Supplementary Note: Single and combined mutations in a 63-residue minibinder against a nucleotidyltransferase domain-containing protein

The target was the nucleotidyltransferase domain-containing protein of Hydrogenimonas thermophila, of which the sequence below may be one domain. Proteins of this class typically transfer a nucleotide onto another molecule.

Target sequence: MFYEKSRIYGTTKKLDIETLKKFFNDKRLSFVKVALLFGSRAEGKEHLRSDYDFALLMDEKADDGWGVKAKAYDLIGEIFDLDECDFDIVDLSCANSCIIDSIKDSFIILKGSEDEVSRVFTKYNK

The site combined nonpolar surface with a good deal of negative charge. Its helices supplied G67, K69, A70, K71, Y73, D74, E84, C85, C98, I99, D101 and S102, its strands F87, D88, I89, V90 and D91, and its loops F38, D51, D64, G65, W66, C94 and N96. The binder was a minibinder with two helices, called helix 1 and helix 2 here. Structures and outcomes alike were computed; nothing below was tested at the bench, and whether any of these designs binds is unknown. Each trial altered the running best, which was at first this sequence.

Starting design: GKSEAEIRLFARLYELMALYAEAKARGDEEAARRVAAEGRRVVAMIFAYQDIRFQRKKEEEQQ

Predicted structure:
Amino acid sequence: MFYEKSRIYGTTKKLDIETLKKFFNDKRLSFVKVALLFGSRAEGKEHLRSDYDFALLMDEKADDGWGVKAKAYDLIGEIFDLDECDFDIVDLSCANSCIIDSIKDSFIILKGSEDEVSRVFTKYNK
Amino acid sequence: GKSEAEIRLFARLYELMALYAEAKARGDEEAARRVAAEGRRVVAMIFAYQDIRFQRKKEEEQQ
Repeated sequence: MFYEKSRIYGTTKKLDIETLKKFFNDKRLSFVKVALLFGSRAEGKEHLRSDYDFALLMDEKADDGWGVKAKAYDLIGEIFDLDECDFDIVDLSCANSCIIDSIKDSFIILKGSEDEVSRVFTKYNK
Repeated sequence: GKSEAEIRLFARLYELMALYAEAKARGDEEAARRVAAEGRRVVAMIFAYQDIRFQRKKEEEQQ
């Protein structure tokens, strides 16, 4: 088991899937109901500077004046020890169909049941 | 990856989050409202950049 080595010389911190799952279970992220990893790190095509691409379903009741997206960016950066240049967040409640199609092709569930995830994608099924 | 423009938008967003917290701490609700409105516009711009990046990636995979 390895901790992230370093971001020395501009590399993005390496976090394995089990660590990502553990971090999404932090109580401060309880408003995140579903978390998916997609993109290059989910496909095994990443390089040292690849971003983490997260797709999240979030409870809007957690909004304290800024929107839950901004809250998620702040907390994930803190909990995962990532800079804003290291990750993206897609909001599963309002993403456009092109982004949703990309996520459907290849993703890893970090938080949430398969049933919850299936219901998210059923919303976009035509 | 993110462009320089996107990275600057994130830097602006975090600056606005700090200004919002400061305004709330001093009870200046009008300032807090103005900062939050700008923050939501910055978030919208960040997601517009994301949409363009993901659309371009999808088109390249199909072509």

Trial 1. The mutation was F to Y at position 10, in helix 1, and predicted affinity fell. The change kept an aromatic ring but added a polar hydroxyl. Neither the parent nor the variant was placed on the target with any confidence, so there were no reliable contacts to compare, and the reason for the fall stayed open. The starting design remained the running best, with F10 in place.

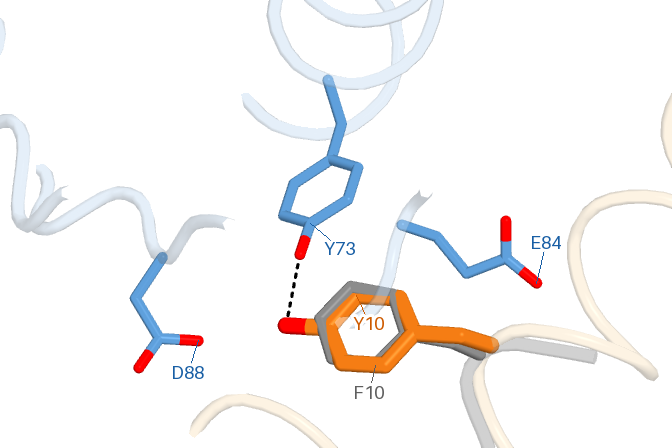
Close-up of F to Y at position 10, with the old side chain in gray, the new one in orange and target residues Y73, E84 and D88 in blue. Dashes in these pictures mark polar contacts in a single prediction; some don't hold up in repeat predictions, and the text doesn't count them.

Trial 2. Position 47, in helix 2, took a mutation from F to Q, and the result was a predicted gain. The parent still had no dependable placement, so what F47 had been doing was unclear. In the variant, Q47 hydrogen-bonded to the target's K69. Glutamine's polar side chain can make such a bond and phenylalanine's cannot, which may be part of the reason. Q47 was carried forward in the new running best.

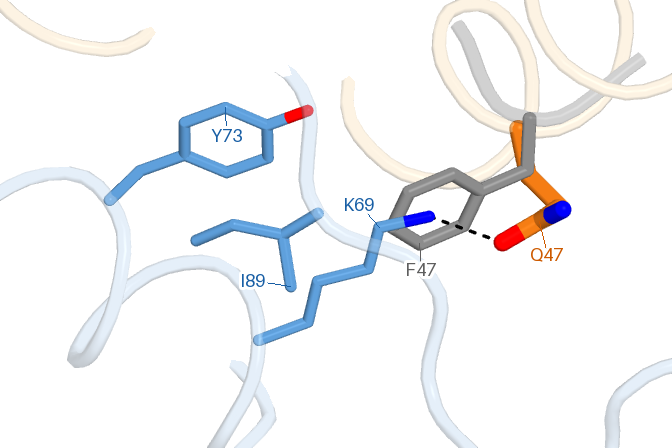
Close-up of F to Q at position 47, shown with target residues K69, Y73 and I89.

Trial 3. Three mutations were made together: F to I at position 10 and Y to L at position 14, both in helix 1, and D to Q at position 51 in helix 2. The set was predicted to be helpful. I10 packed against the target's Y73 and E84, just as F10 had. Y14 had touched only D74, whereas L14 reached both Y73 and D74. Residue 51 sat at the edge of the interface, near N96 and I99, before and after. Elsewhere, binder residues L13, M17 and A36 gained packing on A70, K71 and W66 respectively, while K2 lost a salt bridge with D88, and M17 and V35 lost contact with W66. Removing the negative charge of D51 from a largely acidic site may have helped, but the three changes were not separated. All three entered the running best.

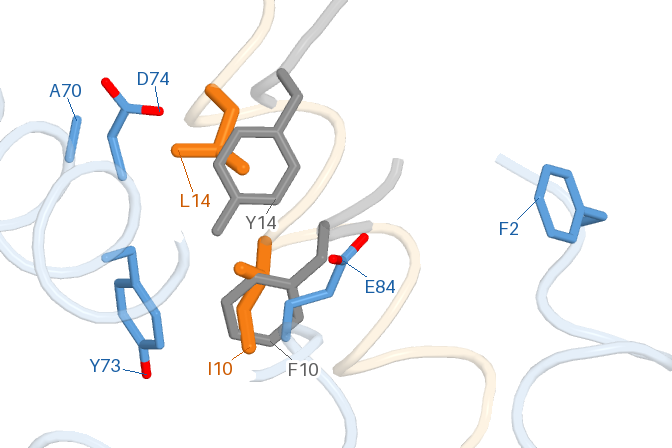
Close-up of Y to L at position 14 and F to I at position 10, shown with target residues including A70, Y73, D74 and E84.

Trial 4. The mutations were I to F at position 10, Q to K at position 50 and Q to D at position 51, and together they brought a large predicted loss. Before the change, the side chain of Q50, in helix 2, hydrogen-bonded to the target's D88 and to the backbone of I89, I10 packed on Y73 and E84, and Q51 made only slight contact with N96 and I99. The variant was not confidently placed, so none of these contacts could be followed. Loss of the glutamine's paired hydrogen bonds is one plausible cause, though the blame cannot be divided among the three. The running best kept I10, Q50 and Q51.

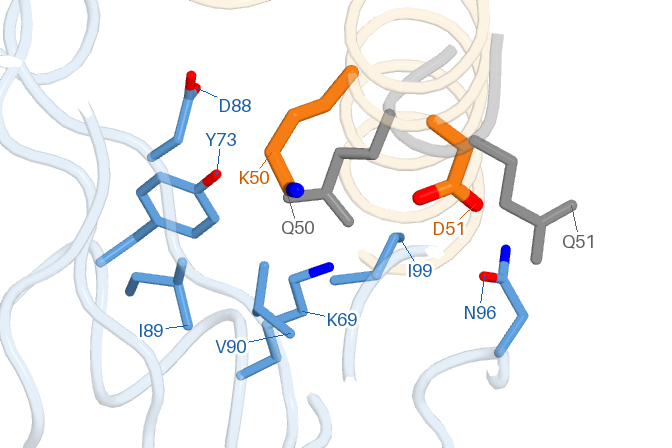
Close-up of Q to K at position 50 and Q to D at position 51, shown with target residues including K69, D88, I89, N96 and I99.

Trial 5. With M to L at position 17 in helix 1 and K to R at position 57 in helix 2, the design was predicted to bind more tightly. L17 held the same target neighbors as M17, namely A70, K71 and D74. K57 had made no steady contact, while R57 formed a salt bridge with the target's D53. F54 lost its packing on S102. The new pairing of opposite charges fits the gain, but the trial did not isolate it from the change at 17. L17 and R57 joined the running best.

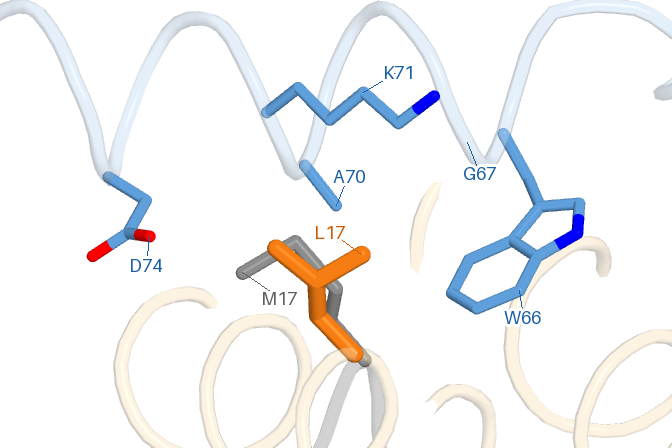
Close-up of M to L at position 17, shown with target residues W66, G67, A70, K71 and D74.

Trial 6. Q to W at position 47 left predicted affinity essentially unchanged. By this stage Q47 made only light contact with the target's K69, D91 and C94, and W47 kept no more than a marginal touch on C94. Two other contacts in helix 2 also disappeared: Q55 against C98, and the salt bridge between R57 and D53. These losses would suggest a weaker interface, so the contacts do not explain the level result. The running best retained Q47.

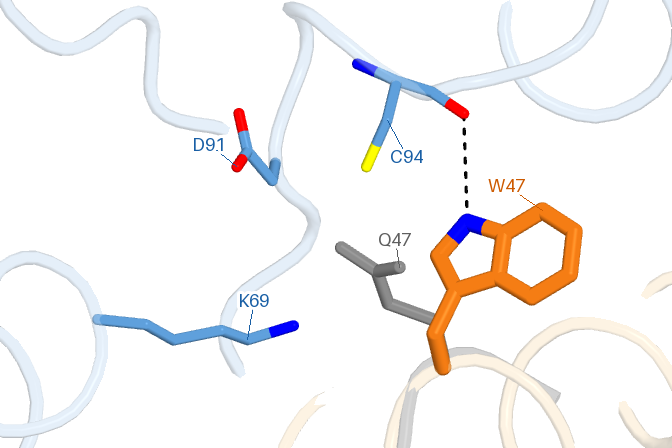
Close-up of Q to W at position 47, shown with target residues K69, D91 and C94.

Trial 7. I to M at position 10, L to W at position 17 and R to S at position 53 were tried as a group, which was predicted to be strongly harmful. M10 kept the contacts of I10 with the target's Y73 and E84, and W17 added W66 and G67 to its neighbors. In helix 2, however, R53 had formed a salt bridge with D88, and S53 made no steady contact. The salt bridge between K58 and D101 and the packing of Q55 on C98 were lost too, and the binder's E6 came close to D88, a like charge. Loss of the positive charge at 53 is a likely contributor, though not an isolated one. The running best was unchanged.

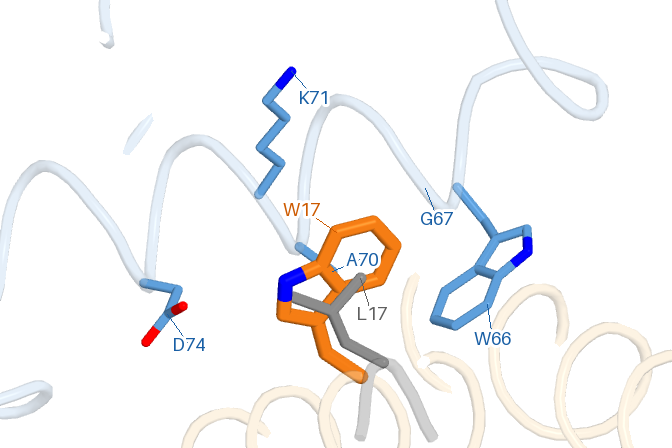
Close-up of L to W at position 17, shown with target residues W66, G67, A70, K71 and D74.

Trial 8. A single mutation, F to G at position 54 in helix 2, was predicted to be harmful. F54 had packed against the target's F38, V90 and I99, a nonpolar group, and G54 touched nothing steadily. A new contact between K2 and C85 did not make up the difference. Glycine has no side chain to fill the space of an aromatic ring, which probably accounts for the loss. F54 stayed in the running best.

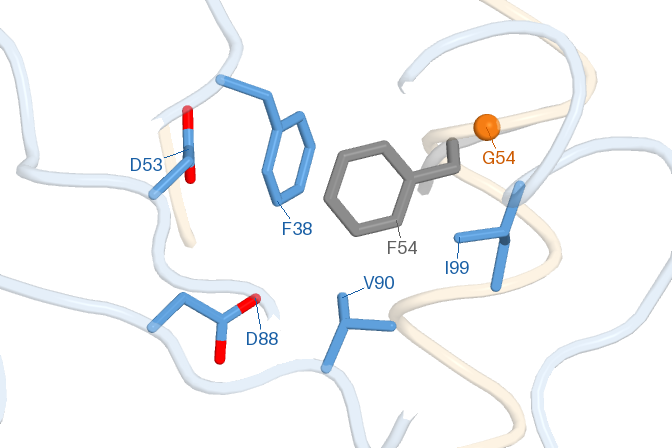
Close-up of F to G at position 54, shown with target residues F38, D53, D88, V90 and I99.

Trial 9. Predicted affinity fell when position 43, in helix 2, was changed from V to L. V43 had packed on the target's W66, whereas L43 packed on K69 instead. K2 gained contact with D88, and E6 again sat near that same acidic residue. Trading an aromatic neighbor for a charged one may suit a purely nonpolar side chain poorly. The running best kept V43.

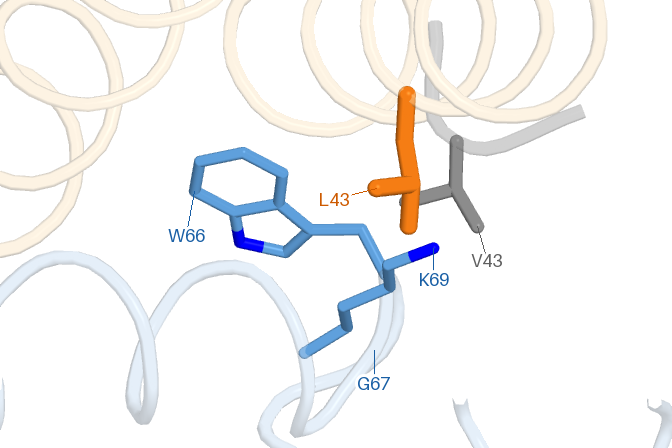
Close-up of V to L at position 43, shown with target residues W66, G67 and K69.

Trial 10. The mutation A to E at position 21, in helix 1, gave a predicted gain. Neither A21 nor E21 made steady contact with the target, and no other contact was seen to change. The interface therefore offers no explanation. E21 passed into the running best.

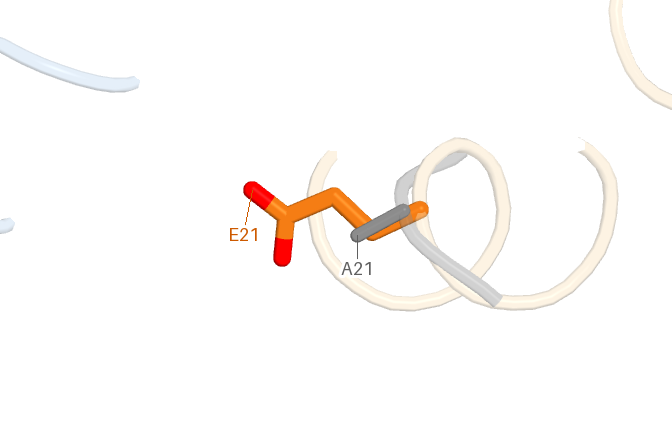
Close-up of A to E at position 21, where no target residue is close enough to be drawn.

Trial 11. K to A at position 2, R to I at position 40 and F to I at position 54 were combined, and predicted affinity fell sharply. In the parent, the side chain of K2, in the loop before helix 1, hydrogen-bonded to the backbone of the target's E84 and F87 and packed on D88. R40, in helix 2, lay against W66, and F54 packed on F38, V90 and I99. The variant had no trustworthy placement. Removing two positive charges from an acidic site could well have hurt, but the separate shares are unknown. K2, R40 and F54 all remained in the running best.

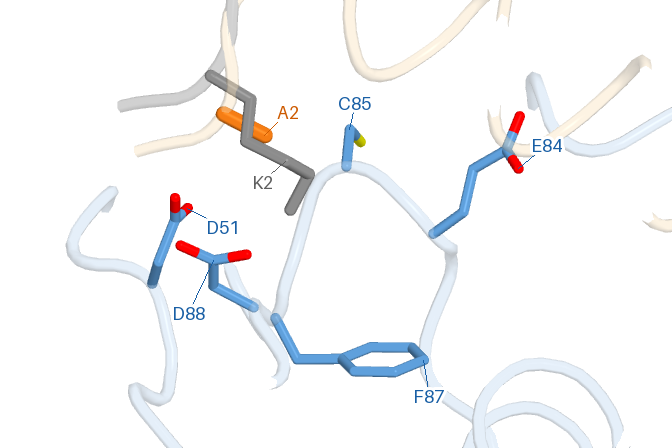
Close-up of K to A at position 2, the variant laid onto the earlier design's pose, shown with target residues D51, E84, C85, F87 and D88.

Trial 12. The next group was I to S at position 7 and L to I at position 16, both in helix 1, with R to M at position 40 in helix 2. It was predicted to bind far more weakly. I7 had packed on the target's C85, while L16 and R40 had both packed on W66. Once more the variant could not be placed confidently. Serine is small and polar, a poor substitute for isoleucine in a nonpolar contact, yet the trial does not show which change mattered most. The running best stood.

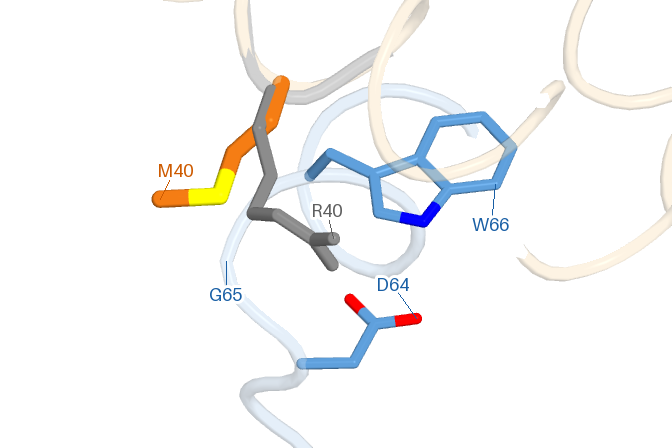
Close-up of R to M at position 40, the variant laid onto the earlier design's pose, shown with target residues D64, G65 and W66.

Trial 13. I to N at position 10 produced a large predicted loss. N10 still packed on the target's Y73 but no longer on E84, and Q50 lost its contact with V90. R40 gained a salt bridge with D64, while two binder acids, E6 and E61, came near the target's D88 and E43. Asparagine's polar side chain probably replaces isoleucine's nonpolar packing badly here. I10 was kept in the running best.

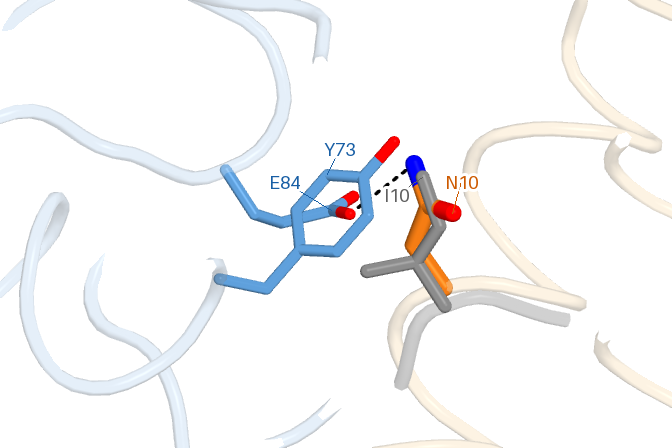
Close-up of I to N at position 10, shown with target residues Y73 and E84.

Trial 14. G to S at position 39, near the start of helix 2, was predicted to be harmful. G39 had only grazed the target's W66, and S39 packed on it more fully. R40 also gained a salt bridge with D64. Against that, L13 and L16 of helix 1 both lost their packing on W66. Loss of those nonpolar contacts may have outweighed the additions. The running best kept G39.

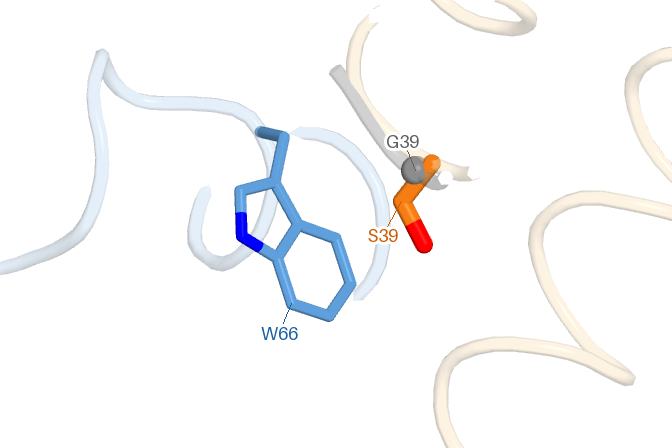
Close-up of G to S at position 39, shown with target residue W66.

Trial 15. Position 10 was changed again, this time from I to G, and predicted affinity dropped steeply. The packing on the target's Y73 vanished and only a faint contact with E84 survived. Q50 lost V90, and E6 approached D88. The absence of any side chain to cover Y73 is the simplest reading. I10 remained in the running best.

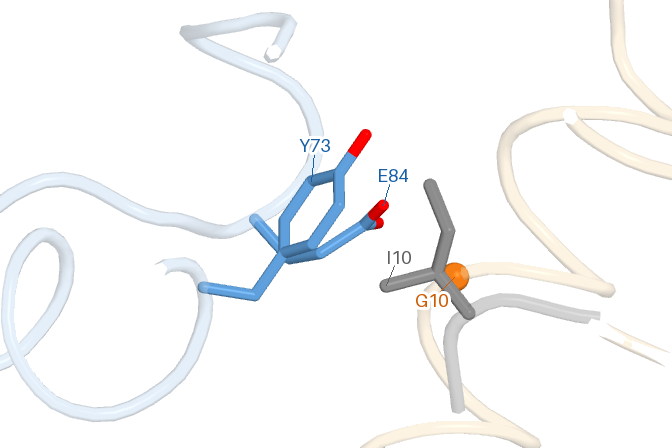
Close-up of I to G at position 10, shown with target residues Y73 and E84.

Trial 16. K to R at position 2, I to Y at position 10 and L to Q at position 17 together were predicted to be severely harmful. R2 kept every contact of K2. Y10 packed on the target's K69 and Y73 and hydrogen-bonded to D88 and to the backbone of I89, but lost E84. Q17 held W66 and A70 and lost K71, and Q50 lost V90. Replacing two nonpolar side chains with more polar ones may have cost more than the new hydrogen bonds returned, though the changes were not separated. The running best was retained.

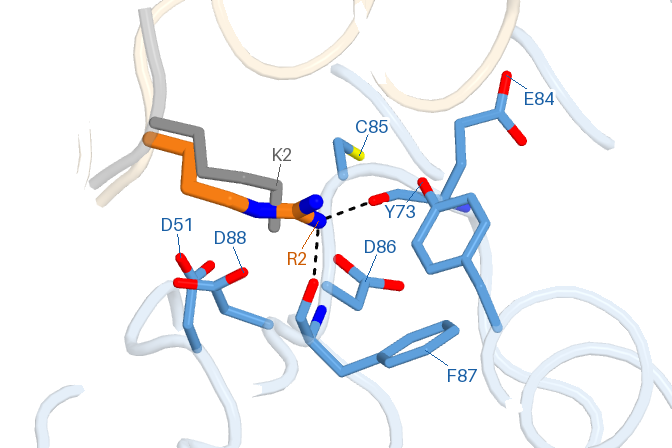
Close-up of K to R at position 2, shown with target residues including D51, E84, C85, F87 and D88.

Trial 17. The mutations were A to V at position 5 and Y to W at position 20, both in helix 1, and V to Y at position 43 in helix 2. As a set they were predicted to be helpful. Residue 5 made no steady contact in either form, and W20 packed on the target's W66 as Y20 had. Y43 left W66, packed on K69 and D91, and hydrogen-bonded to D91. K2 gained a salt bridge with E84, while L13 lost W66 and E6 came near D88. Tyrosine can be both aromatic neighbor and hydrogen-bonding partner, which may explain why it suited a spot where leucine had not, but its share is unproven. All three mutations were carried forward.

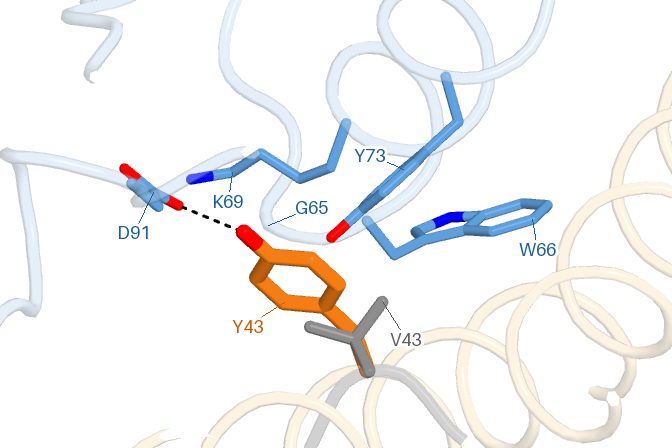
Close-up of V to Y at position 43, shown with target residues G65, W66, K69, Y73 and D91.

The design from trial 17 was the overall best, with predicted affinity far above that of the starting design and a confidently modelled interface.

Final design: GKSEVEIRLIARLLELLALWEEAKARGDEEAARRVAAEGRRVYAMIQAYQQIRFQRRKEEEQQ

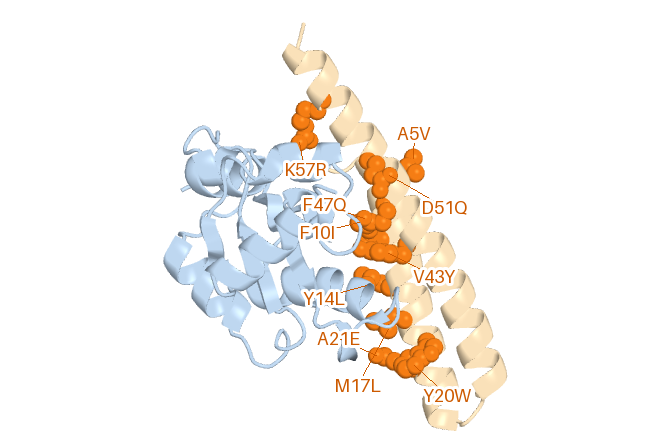
The whole final complex, with the target in pale blue, the binder in pale orange and the side chains that differ from the start as orange spheres.

For this target, the predictions favored a nonpolar face on helix 1 and a mixed polar and nonpolar face on helix 2. Position 10 gave the clearest lesson: isoleucine, packed on Y73 and E84, was preferred, and asparagine or glycine alone was strongly unfavorable. Leucines at 13, 14, 16 and 17 and W20 covered A70, W66 and their surroundings. On helix 2, a large aromatic side chain was favored at 54, where glycine alone was harmful, and glycine was preferred to serine at 39. Tyrosine at 43 looked promising beside K69 and D91, though it was tested only in company.

The acidic rim appeared to want positive charge or hydrogen-bonding groups: K2 near E84 and D88, R53 at D88, K58 at D101, and Q50 at D88 and I89. Support for 2, 50 and 53 came from combined mutations, and 58 was never varied, so these remain inferences. Position 47 accepted glutamine or tryptophan equally well. The predictions advised against removing nonpolar bulk at 10 or 54, and suggested caution in stripping positive charge near the target's acids. They also left the benefit of E21 unexplained, a reminder that contacts alone do not account for every predicted gain.